# Sequence edits in a minibinder against a polymerase beta nucleotidyltransferase domain

The target is the polymerase beta nucleotidyltransferase domain-containing protein from the Bacteroidota/Chlorobiota group.

Target sequence: MEVKQEILSKLIEYSNLVKKEFDVNKILLYGSYAKGTQRKDSDIDVAVILKSRDKSKKIEISKKLFLLAYKIESRIEPKCVLESELKNLEPASILSDILRNSE

Starting binder sequence: QVEEGEEEEVLEELDRPFRRLARVLRRMLRRARSRRERREVKRLIEMFLEEDPFSRRFERRLLRVIDKYGGGRAREIVEEAFAIARAQ

Backbone model:
């Protein structure tokens, strides 16, 4: 219970910072944390879905996403996803809308 | 036509080797057993973010730290990521 709330707090903080820098469609939790199968040392897999279509910027964007994760919660593993790439992403988690409701 | 599809696929692959290197660096930091090792890995992360992550200079420095502290499969993953990035 306490660990879940701490992780949610970190995800909210991360997502707020990402939205300040990028034109975000959604931010989604996926992988083991979304499925409830995570272990103590599991990465927190987060998809940052951007409205941009400029694939040539993905490395630059990925650096910024990694930097923000490193500063806030180093277990967060961000993945830069363009809207056009959504069909290959694992299902969105129940946490996908947390940041939209955290205002 | 096919050439256009290959160009888009190449751009998507550029992000993949970056993400592999980032994952290695994060795991090296989590597994560091001493303050010295942790400090050296943090310096690698700073280089990774501030400079060209696919430069020969960064590659040599990263592999040297992996070799120094025993990275298991990290060396193979890193070498493959650099090879992929340079092929693009």

Every statement below about stronger or weaker binding rests on a computed estimate of the interface, and the structures are modelled too; nothing here has been measured.

## A22P/R30N/F48Y

The first baseline is the starting design. In it, the binder's Ala22 and Phe48, on helices 1 and 2, both lie against the target's Phe66, while Arg30 on helix 1 forms a salt bridge with the target's Asp43. The variant swaps all three, to proline, asparagine and tyrosine.

Computed binding goes down sharply, and the baseline stays as it is. The variant has no reliable modelled placement, so its new contacts cannot be read. Proline is poorly tolerated inside helices and may contribute, but the three swaps are not separated.

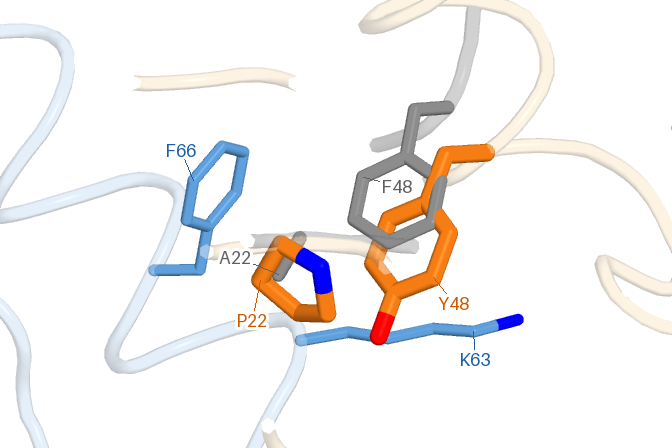
Close-up of A22P and F48Y, with the old side chains in gray, the new ones in orange and the target's Lys63 and Phe66 in blue. The close-ups each come from a single predicted structure, whose polar contacts are dashed; the text goes by what most predictions agree on, which may be fewer bonds.

## D15H

Asp15, on the binder's helix 1, rests against the target's Lys58 and hydrogen-bonds to its Ser62. This variant puts histidine there.

On its own in the starting design, the swap makes computed binding go down, and it is not kept. The model gives no dependable position for His15. A plausible reason is that histidine gives up most of the negative charge that suits a neighbouring lysine.

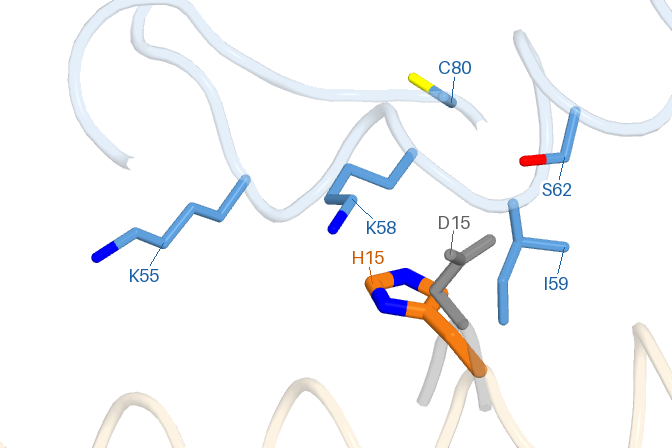
Close-up of D15H, with the target's Lys55, Lys58, Ile59, Ser62 and Cys80.

## F18Q

Phe18 is on the same face of helix 1, against the target's Ser62 and Lys63. Glutamine replaces it as a single swap.

Computed binding drops by a wide margin, so Phe18 remains in the baseline. The new pose is too uncertain to interpret. Glutamine is smaller and polar, and probably cannot replace the nonpolar surface of the phenylalanine ring.

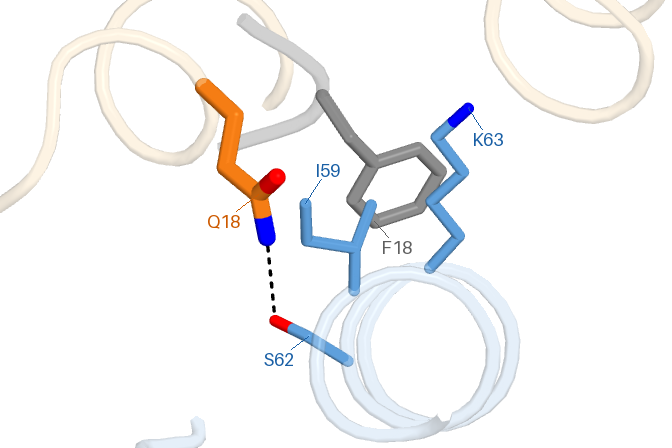
Close-up of F18Q, with the target's Ile59, Ser62 and Lys63.

## E8F/E12Q/R27W

Three charged residues on helix 1 change together. In the baseline, the binder's Glu8 forms a salt bridge with the target's Lys55, Glu12 sits near the like-charged Glu85 of the target, and Arg27 forms a salt bridge with Asp43.

The variant does worse: computed binding goes down, and the baseline carries on unchanged. Its contacts are not modelled with confidence. Losing two salt-bridging side chains is a likely cost, though the variant cannot show which swap matters most.

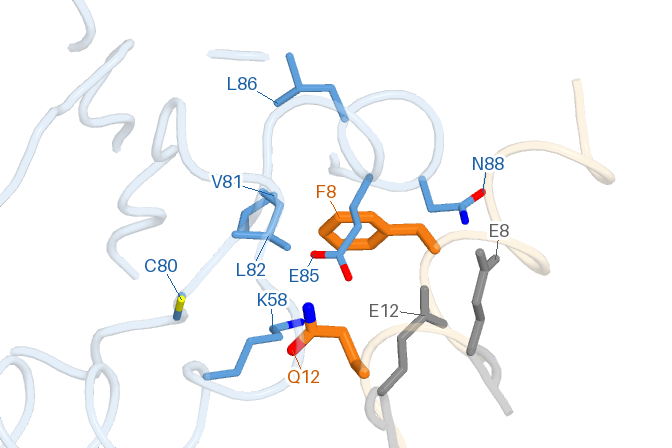
Close-up of E8F and E12Q, the variant laid onto the earlier design's pose, with the target's Lys58, Cys80, Val81, Leu82, Glu85, Leu86 and Asn88.

## R26L

Arg26 of the binder forms salt bridges with two acidic target residues, Asp43 and Glu77, and also lies against Phe66. Leucine takes its place.

Computed binding goes down by a large amount, and the arginine stays. No trustworthy pose emerges for the variant. Since this is a single swap, the loss belongs to position 26, probably because leucine has no charge to offer the two acids.

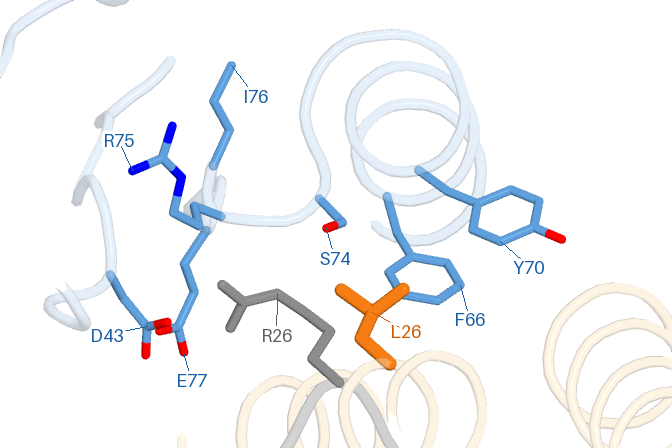
Close-up of R26L, with the target's Asp43, Phe66, Tyr70, Ser74, Arg75, Ile76 and Glu77.

## E80R

Glu80 is on the binder's helix 4 and has no steady contact with the target. The swap to arginine reverses its charge.

Computed binding goes up, and Arg80 joins the baseline. The new side chain has no steady target contact either, so the contacts do not explain the gain.

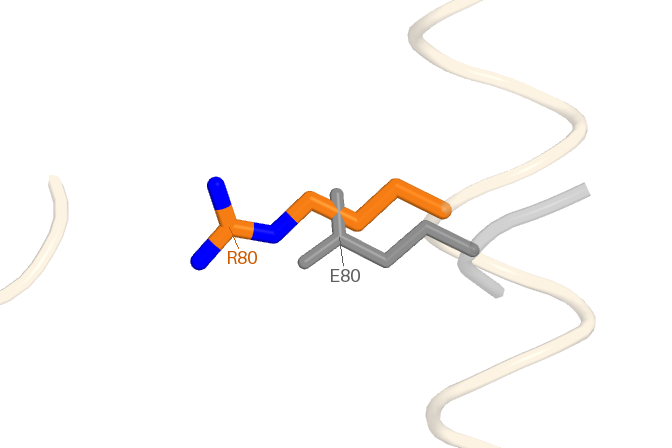
Close-up of E80R, with no target residue close enough to be drawn.

## D15W

With Arg80 in place, the binder's Asp15 only lightly touches the target's Lys58, Ile59, Ser62 and Cys80. Here it becomes tryptophan.

The result is a large fall in computed binding, and Asp15 is retained. The tryptophan has no well-defined modelled position. Its bulk may simply be too much for this spot.

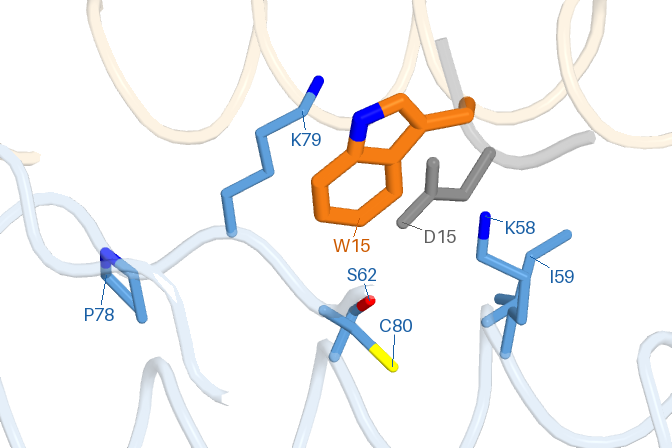
Close-up of D15W, with the target's Lys58, Ile59, Ser62, Pro78, Lys79 and Cys80.

## R19Q

The binder's Arg19 lies against the target's Lys79, placing two positive charges close together. Glutamine keeps a polar side chain but removes the charge.

Computed binding goes up, and Gln19 is carried forward. It still touches Lys79, and the whole pose shifts: the binder's Leu11 reaches the target's Tyr30 and Leu14 reaches Glu85. There are costs too, as Arg16 comes near the like-charged Lys58 and Arg26 loses its salt bridge with Asp43. Relief of the repulsion at Lys79 is the simplest explanation.

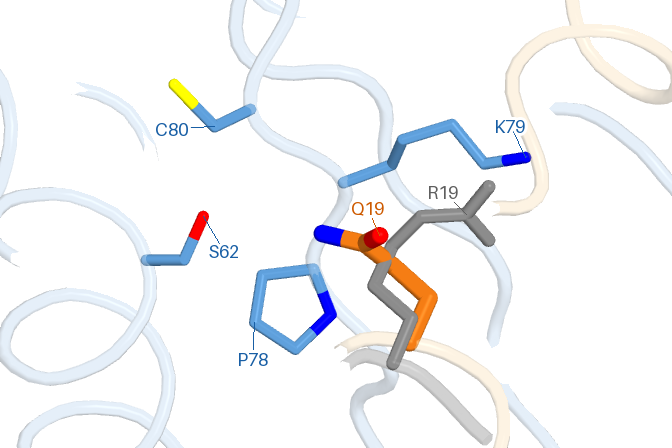
Close-up of R19Q, with the target's Ser62, Pro78, Lys79 and Cys80.

## D15H/A22G

In the shifted pose, the binder's Asp15 is close to the target's Glu77, acid near acid. Ala22 still lies against Phe66. The variant changes them to histidine and glycine.

Together the swaps raise computed binding, and both enter the baseline. His15 now rests against Lys58 and hydrogen-bonds to Ser62, whereas Gly22 only grazes Phe66. The pose moves again: the side chain of Gln19 gains a hydrogen bond to the backbone of the target's Pro78, while Leu11 loses its contacts with Tyr30 and Leu95 and its backbone hydrogen bond to Lys79. Removing an acid from beside Glu77 may help, but the two swaps are not isolated. D15H alone lowered computed binding in the starting design, so its value appears to depend on context.

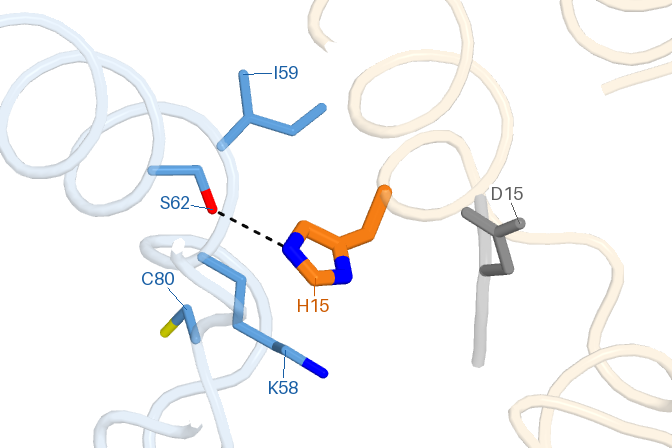
Close-up of D15H, the old binder laid onto the new pose, with the target's Lys58, Ile59, Ser62 and Cys80.

## L29W/R30L/E37F

Near the end of helix 1, the binder's Leu29 lies against the target's Tyr70. Arg30 forms a salt bridge with Asp43, hydrogen-bonds to the backbone of Asp41 and touches Arg75. Glu37, on helix 2, has no steady target contact. They become tryptophan, leucine and phenylalanine.

Computed binding goes up, and all three swaps are kept. Trp29 stays against Tyr70 and adds a hydrogen bond to Ser74; Leu30 lies against Ser74 and Arg75; Phe37 still touches nothing steadily. Elsewhere, Arg26 regains its salt bridge with Asp43, and His15 reaches Ile59. The larger aromatic side chain beside Tyr70 is a likely contributor, but the gain belongs to the set.

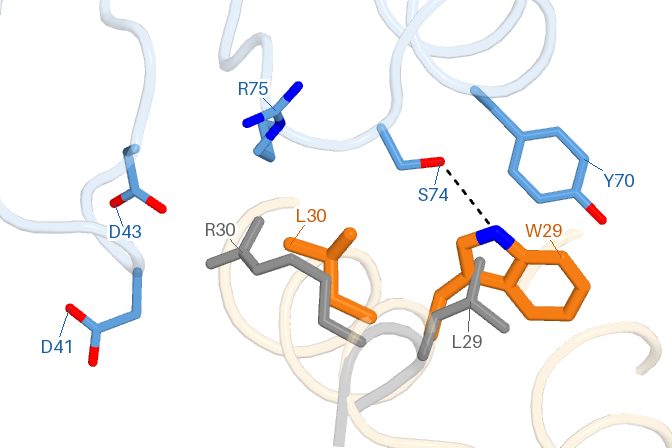
Close-up of L29W and R30L, with the target's Asp41, Asp43, Tyr70, Ser74 and Arg75.

## R16E/W29L/L30R

This variant returns positions 29 and 30 to their starting residues and makes Arg16, which has no steady target contact, a glutamate. Phe37 remains. In the baseline, Trp29 touches Tyr70 and hydrogen-bonds to Ser74, and Leu30 lies against Ser74 and Arg75.

Computed binding goes down, and the baseline holds. Arg30 recovers its salt bridge with Asp43 and its hydrogen bond to the backbone of Asp41, yet this does not make up the difference. Leu29 keeps Tyr70 but not the Ser74 hydrogen bond, a probable part of the cost. His15 loses Ile59, Arg26 no longer lies against Asp43, and Glu16 touches nothing steadily.

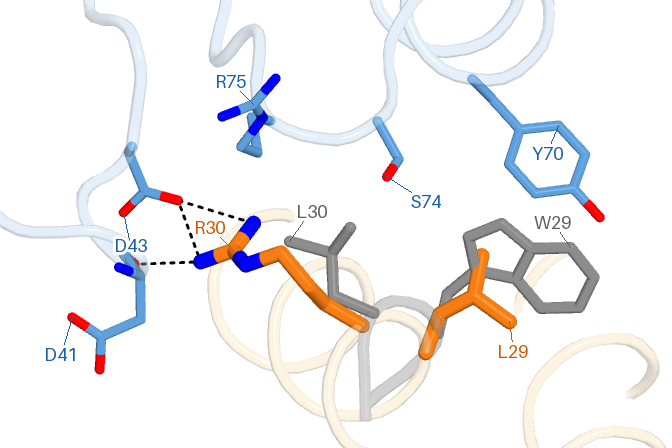
Close-up of W29L and L30R, with the target's Asp41, Asp43, Tyr70, Ser74 and Arg75.

## Q19R/G22A/K42R

Two more positions return to their starting residues, alongside a swap of one basic residue for another on helix 2. The baseline's Gln19 hydrogen-bonds to the target's Ser62 and to the backbone of Pro78; Gly22 grazes Phe66, and Lys42 skims Tyr70.

Computed binding falls steeply, and none of the swaps is adopted. The variant's contacts cannot be read with confidence. Arg19 restores a positive charge in the neighbourhood of Lys79, a reasonable suspect, though the other two swaps may also matter.

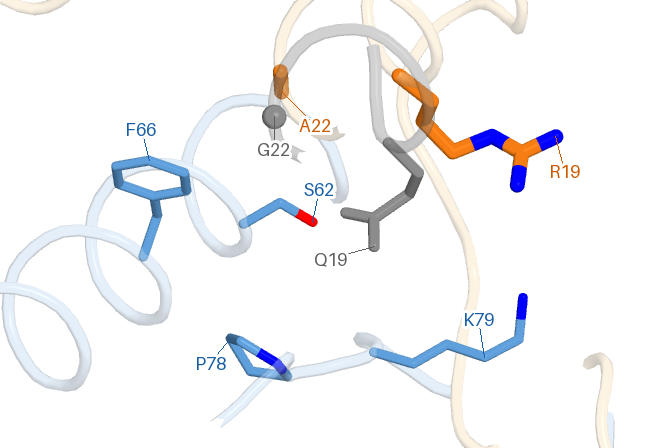
Close-up of Q19R and G22A, the variant laid onto the earlier design's pose, with the target's Ser62, Phe66, Pro78 and Lys79.

## I45L

Ile45, on the binder's helix 2, lies against both Phe66 and Tyr70 of the target. Leucine has the same size and the same nonpolar character, but a different shape.

Even so, computed binding goes down, and isoleucine stays. Leu45 keeps Tyr70 but loses Phe66. The binder's Phe48 also loses Phe66, and Trp29 loses its hydrogen bond to Ser74. The change in branching probably fits this aromatic patch less well.

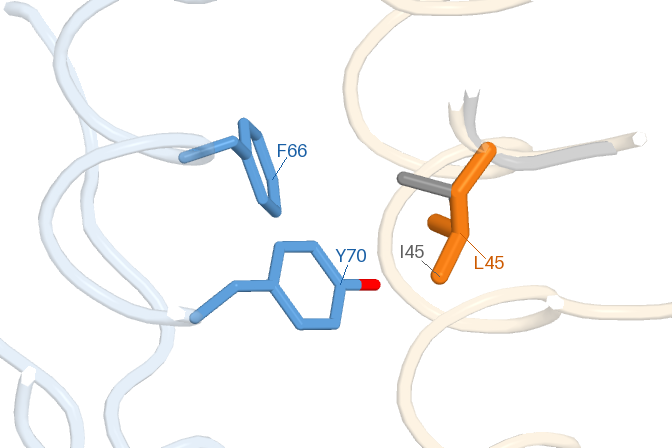
Close-up of I45L, with the target's Phe66 and Tyr70.

## F18L/K42M/L49E

In the baseline, the binder's Phe18 touches the target's Ile59, Ser62 and Lys63, Lys42 brushes Tyr70, and Leu49 lies against Lys63, Phe66 and Leu67. The variant gives them leucine, methionine and glutamate.

Computed binding goes down heavily, leaving the baseline untouched. The pose is not well determined. A charged glutamate is a poor match for Phe66 and Leu67, which may account for some of the loss; the swaps are not tested apart.

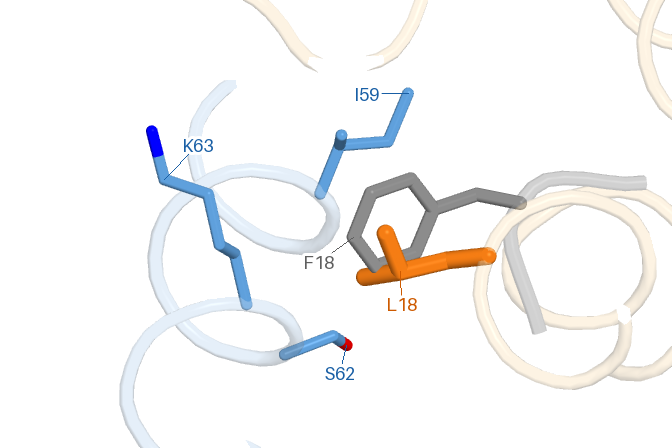
Close-up of F18L, with the target's Ile59, Ser62 and Lys63.

## E12R/K42S/E51M

The binder's Glu12 now forms a salt bridge with the target's Lys55, despite the nearby Glu85. Lys42 makes slight contact with Tyr70, and Glu51, in a loop, hydrogen-bonds to Lys63 through its backbone. They change to arginine, serine and methionine.

The drop in computed binding is large, and the baseline does not move. No contact of the variant is modelled reliably. Arg12 would probably trade attraction to Lys55 for repulsion, though the shares of the three swaps are unknown.

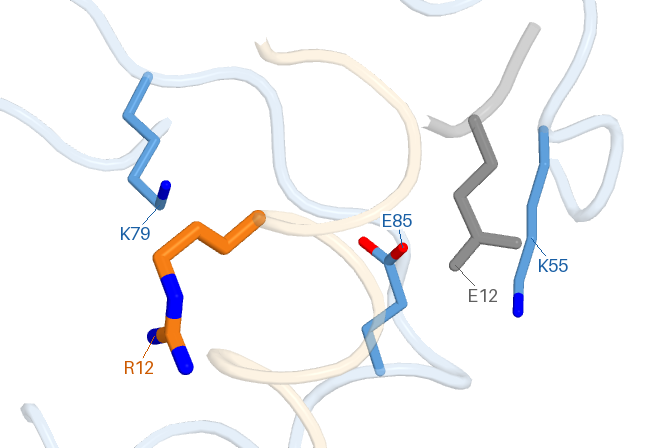
Close-up of E12R, the variant laid onto the earlier design's pose, with the target's Lys55, Lys79 and Glu85.

## K42E/I45L/L49F

All three swaps are on the binder's helix 2. Lys42 lightly meets the target's Tyr70, Ile45 covers Phe66 and Tyr70, and Leu49 lies against Lys63, Phe66 and Leu67.

Computed binding goes down by a wide margin, and the baseline is kept. The modelled pose is again too unsure to describe. I45L alone gave a smaller drop, which suggests that at least one of its partners adds to the loss.

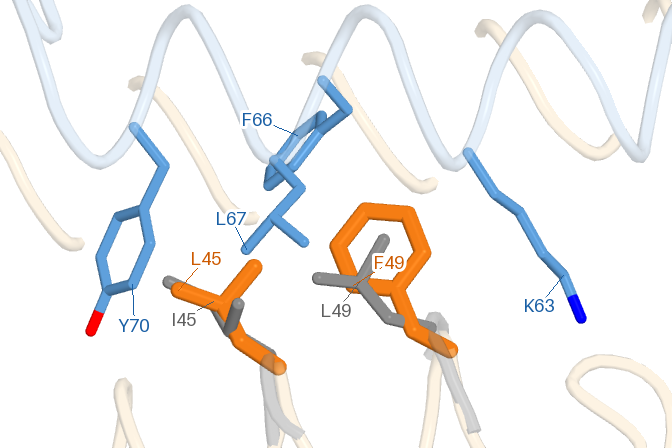
Close-up of I45L and L49F, the variant laid onto the earlier design's pose, with the target's Lys63, Phe66, Leu67 and Tyr70.

## K42Y/F48W

Lys42 and Phe48 of the binder, which touch the target's Tyr70 and Phe66 respectively, both change to other aromatic residues.

Computed binding falls far below the baseline, which stands. Trp48 still lies against Phe66, but Ile45 and Leu49 lose that residue, and Trp29 loses its hydrogen bond to Ser74. Tyr42 finds no steady contact. New contacts from Gln19 to Phe66, and from the backbone of Arg26 to Tyr70, do not compensate. The bulkier tryptophan may displace its neighbours from Phe66.

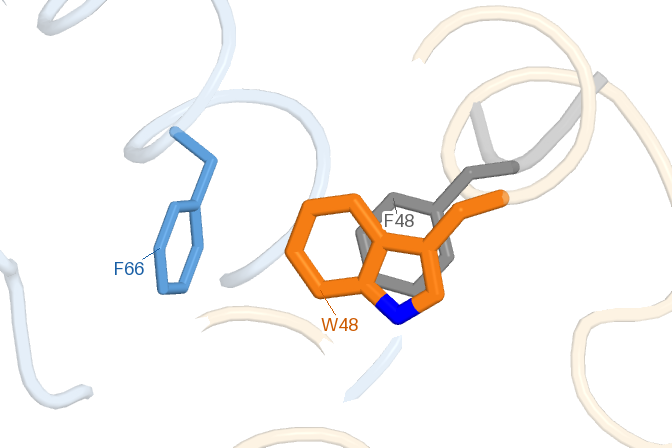
Close-up of F48W, with the target's Phe66.

## F54L

Phe54 is in a binder loop and has no steady contact with the target. Leucine is a smaller nonpolar replacement.

Computed binding goes down greatly, and Phe54 remains. The variant lacks a dependable pose, and the baseline's contacts offer no explanation for the size of the effect.

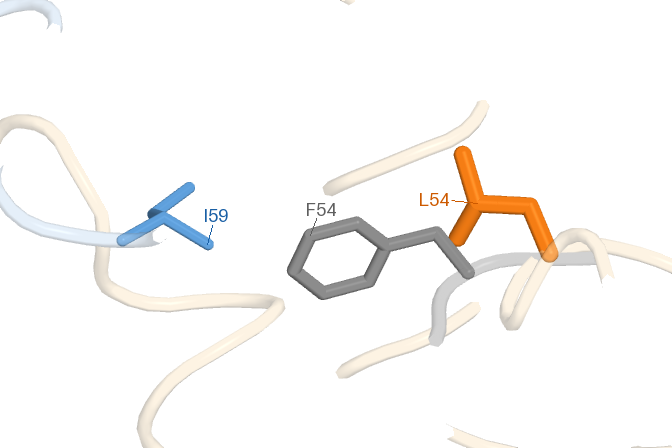
Close-up of F54L, the variant laid onto the earlier design's pose, with the target's Ile59.

## The best design

The overall best is the baseline formed by L29W/R30L/E37F on top of E80R, R19Q and D15H/A22G. Its computed binding is far above that of the starting design.

Final binder sequence: QVEEGEEEEVLEELHRPFQRLGRVLRRMWLRARSRRFRREVKRLIEMFLEEDPFSRRFERRLLRVIDKYGGGRAREIVERAFAIARAQ

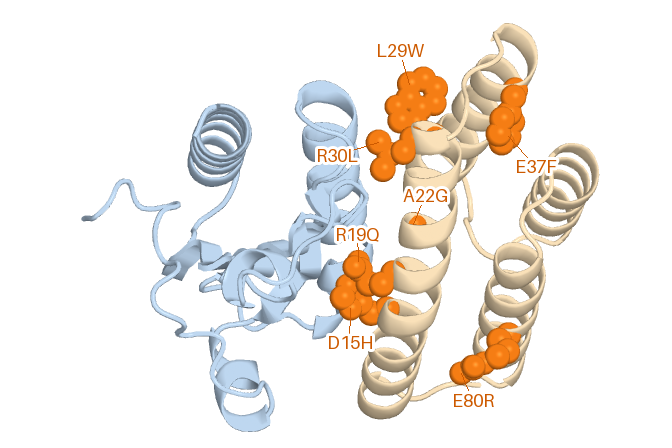
The whole final complex, with the target in pale blue, the binder in pale orange and the side chains that differ from the start as orange spheres.

## What this target wants from a binder

The predictions favor a helix 1 that matches the target's charges. Arginine at position 26 is the clearest need, facing Asp43 and Glu77; Arg23 and Arg27 form salt bridges with the same acids in the final model, though Arg23 was never changed and Arg27 only alongside others. Glutamate at position 12 suits Lys55, but its swaps were never isolated. Near Lys79, uncharged glutamine at position 19 is favored over arginine.

The target's Phe66 and Tyr70 call for well-fitted nonpolar side chains. Isoleucine at position 45 is favored over leucine, while Phe48 and Leu49 appear worth keeping, with less certainty because their swaps came in groups. Phe18 suits the patch around Ile59, Ser62 and Lys63: glutamine fails there alone, and leucine fails in company. Trp29 and Leu30 are favored as a pair beside Tyr70, Ser74 and Arg75.

Position 15 depends on its surroundings. Histidine is favored with Gln19 and Gly22 present, but not in the starting design, and tryptophan does badly. Every replacement of Lys42 sits in a variant that loses heavily, always with other swaps, so keeping lysine is only the cautious choice.

The predictions advise against removing the charge at position 26, placing a positive charge near Lys79, or disturbing the nonpolar cluster around Phe66. They also show that residues without steady target contact can matter: Arg80 and Phe54 are both favored, for reasons the contacts do not reveal.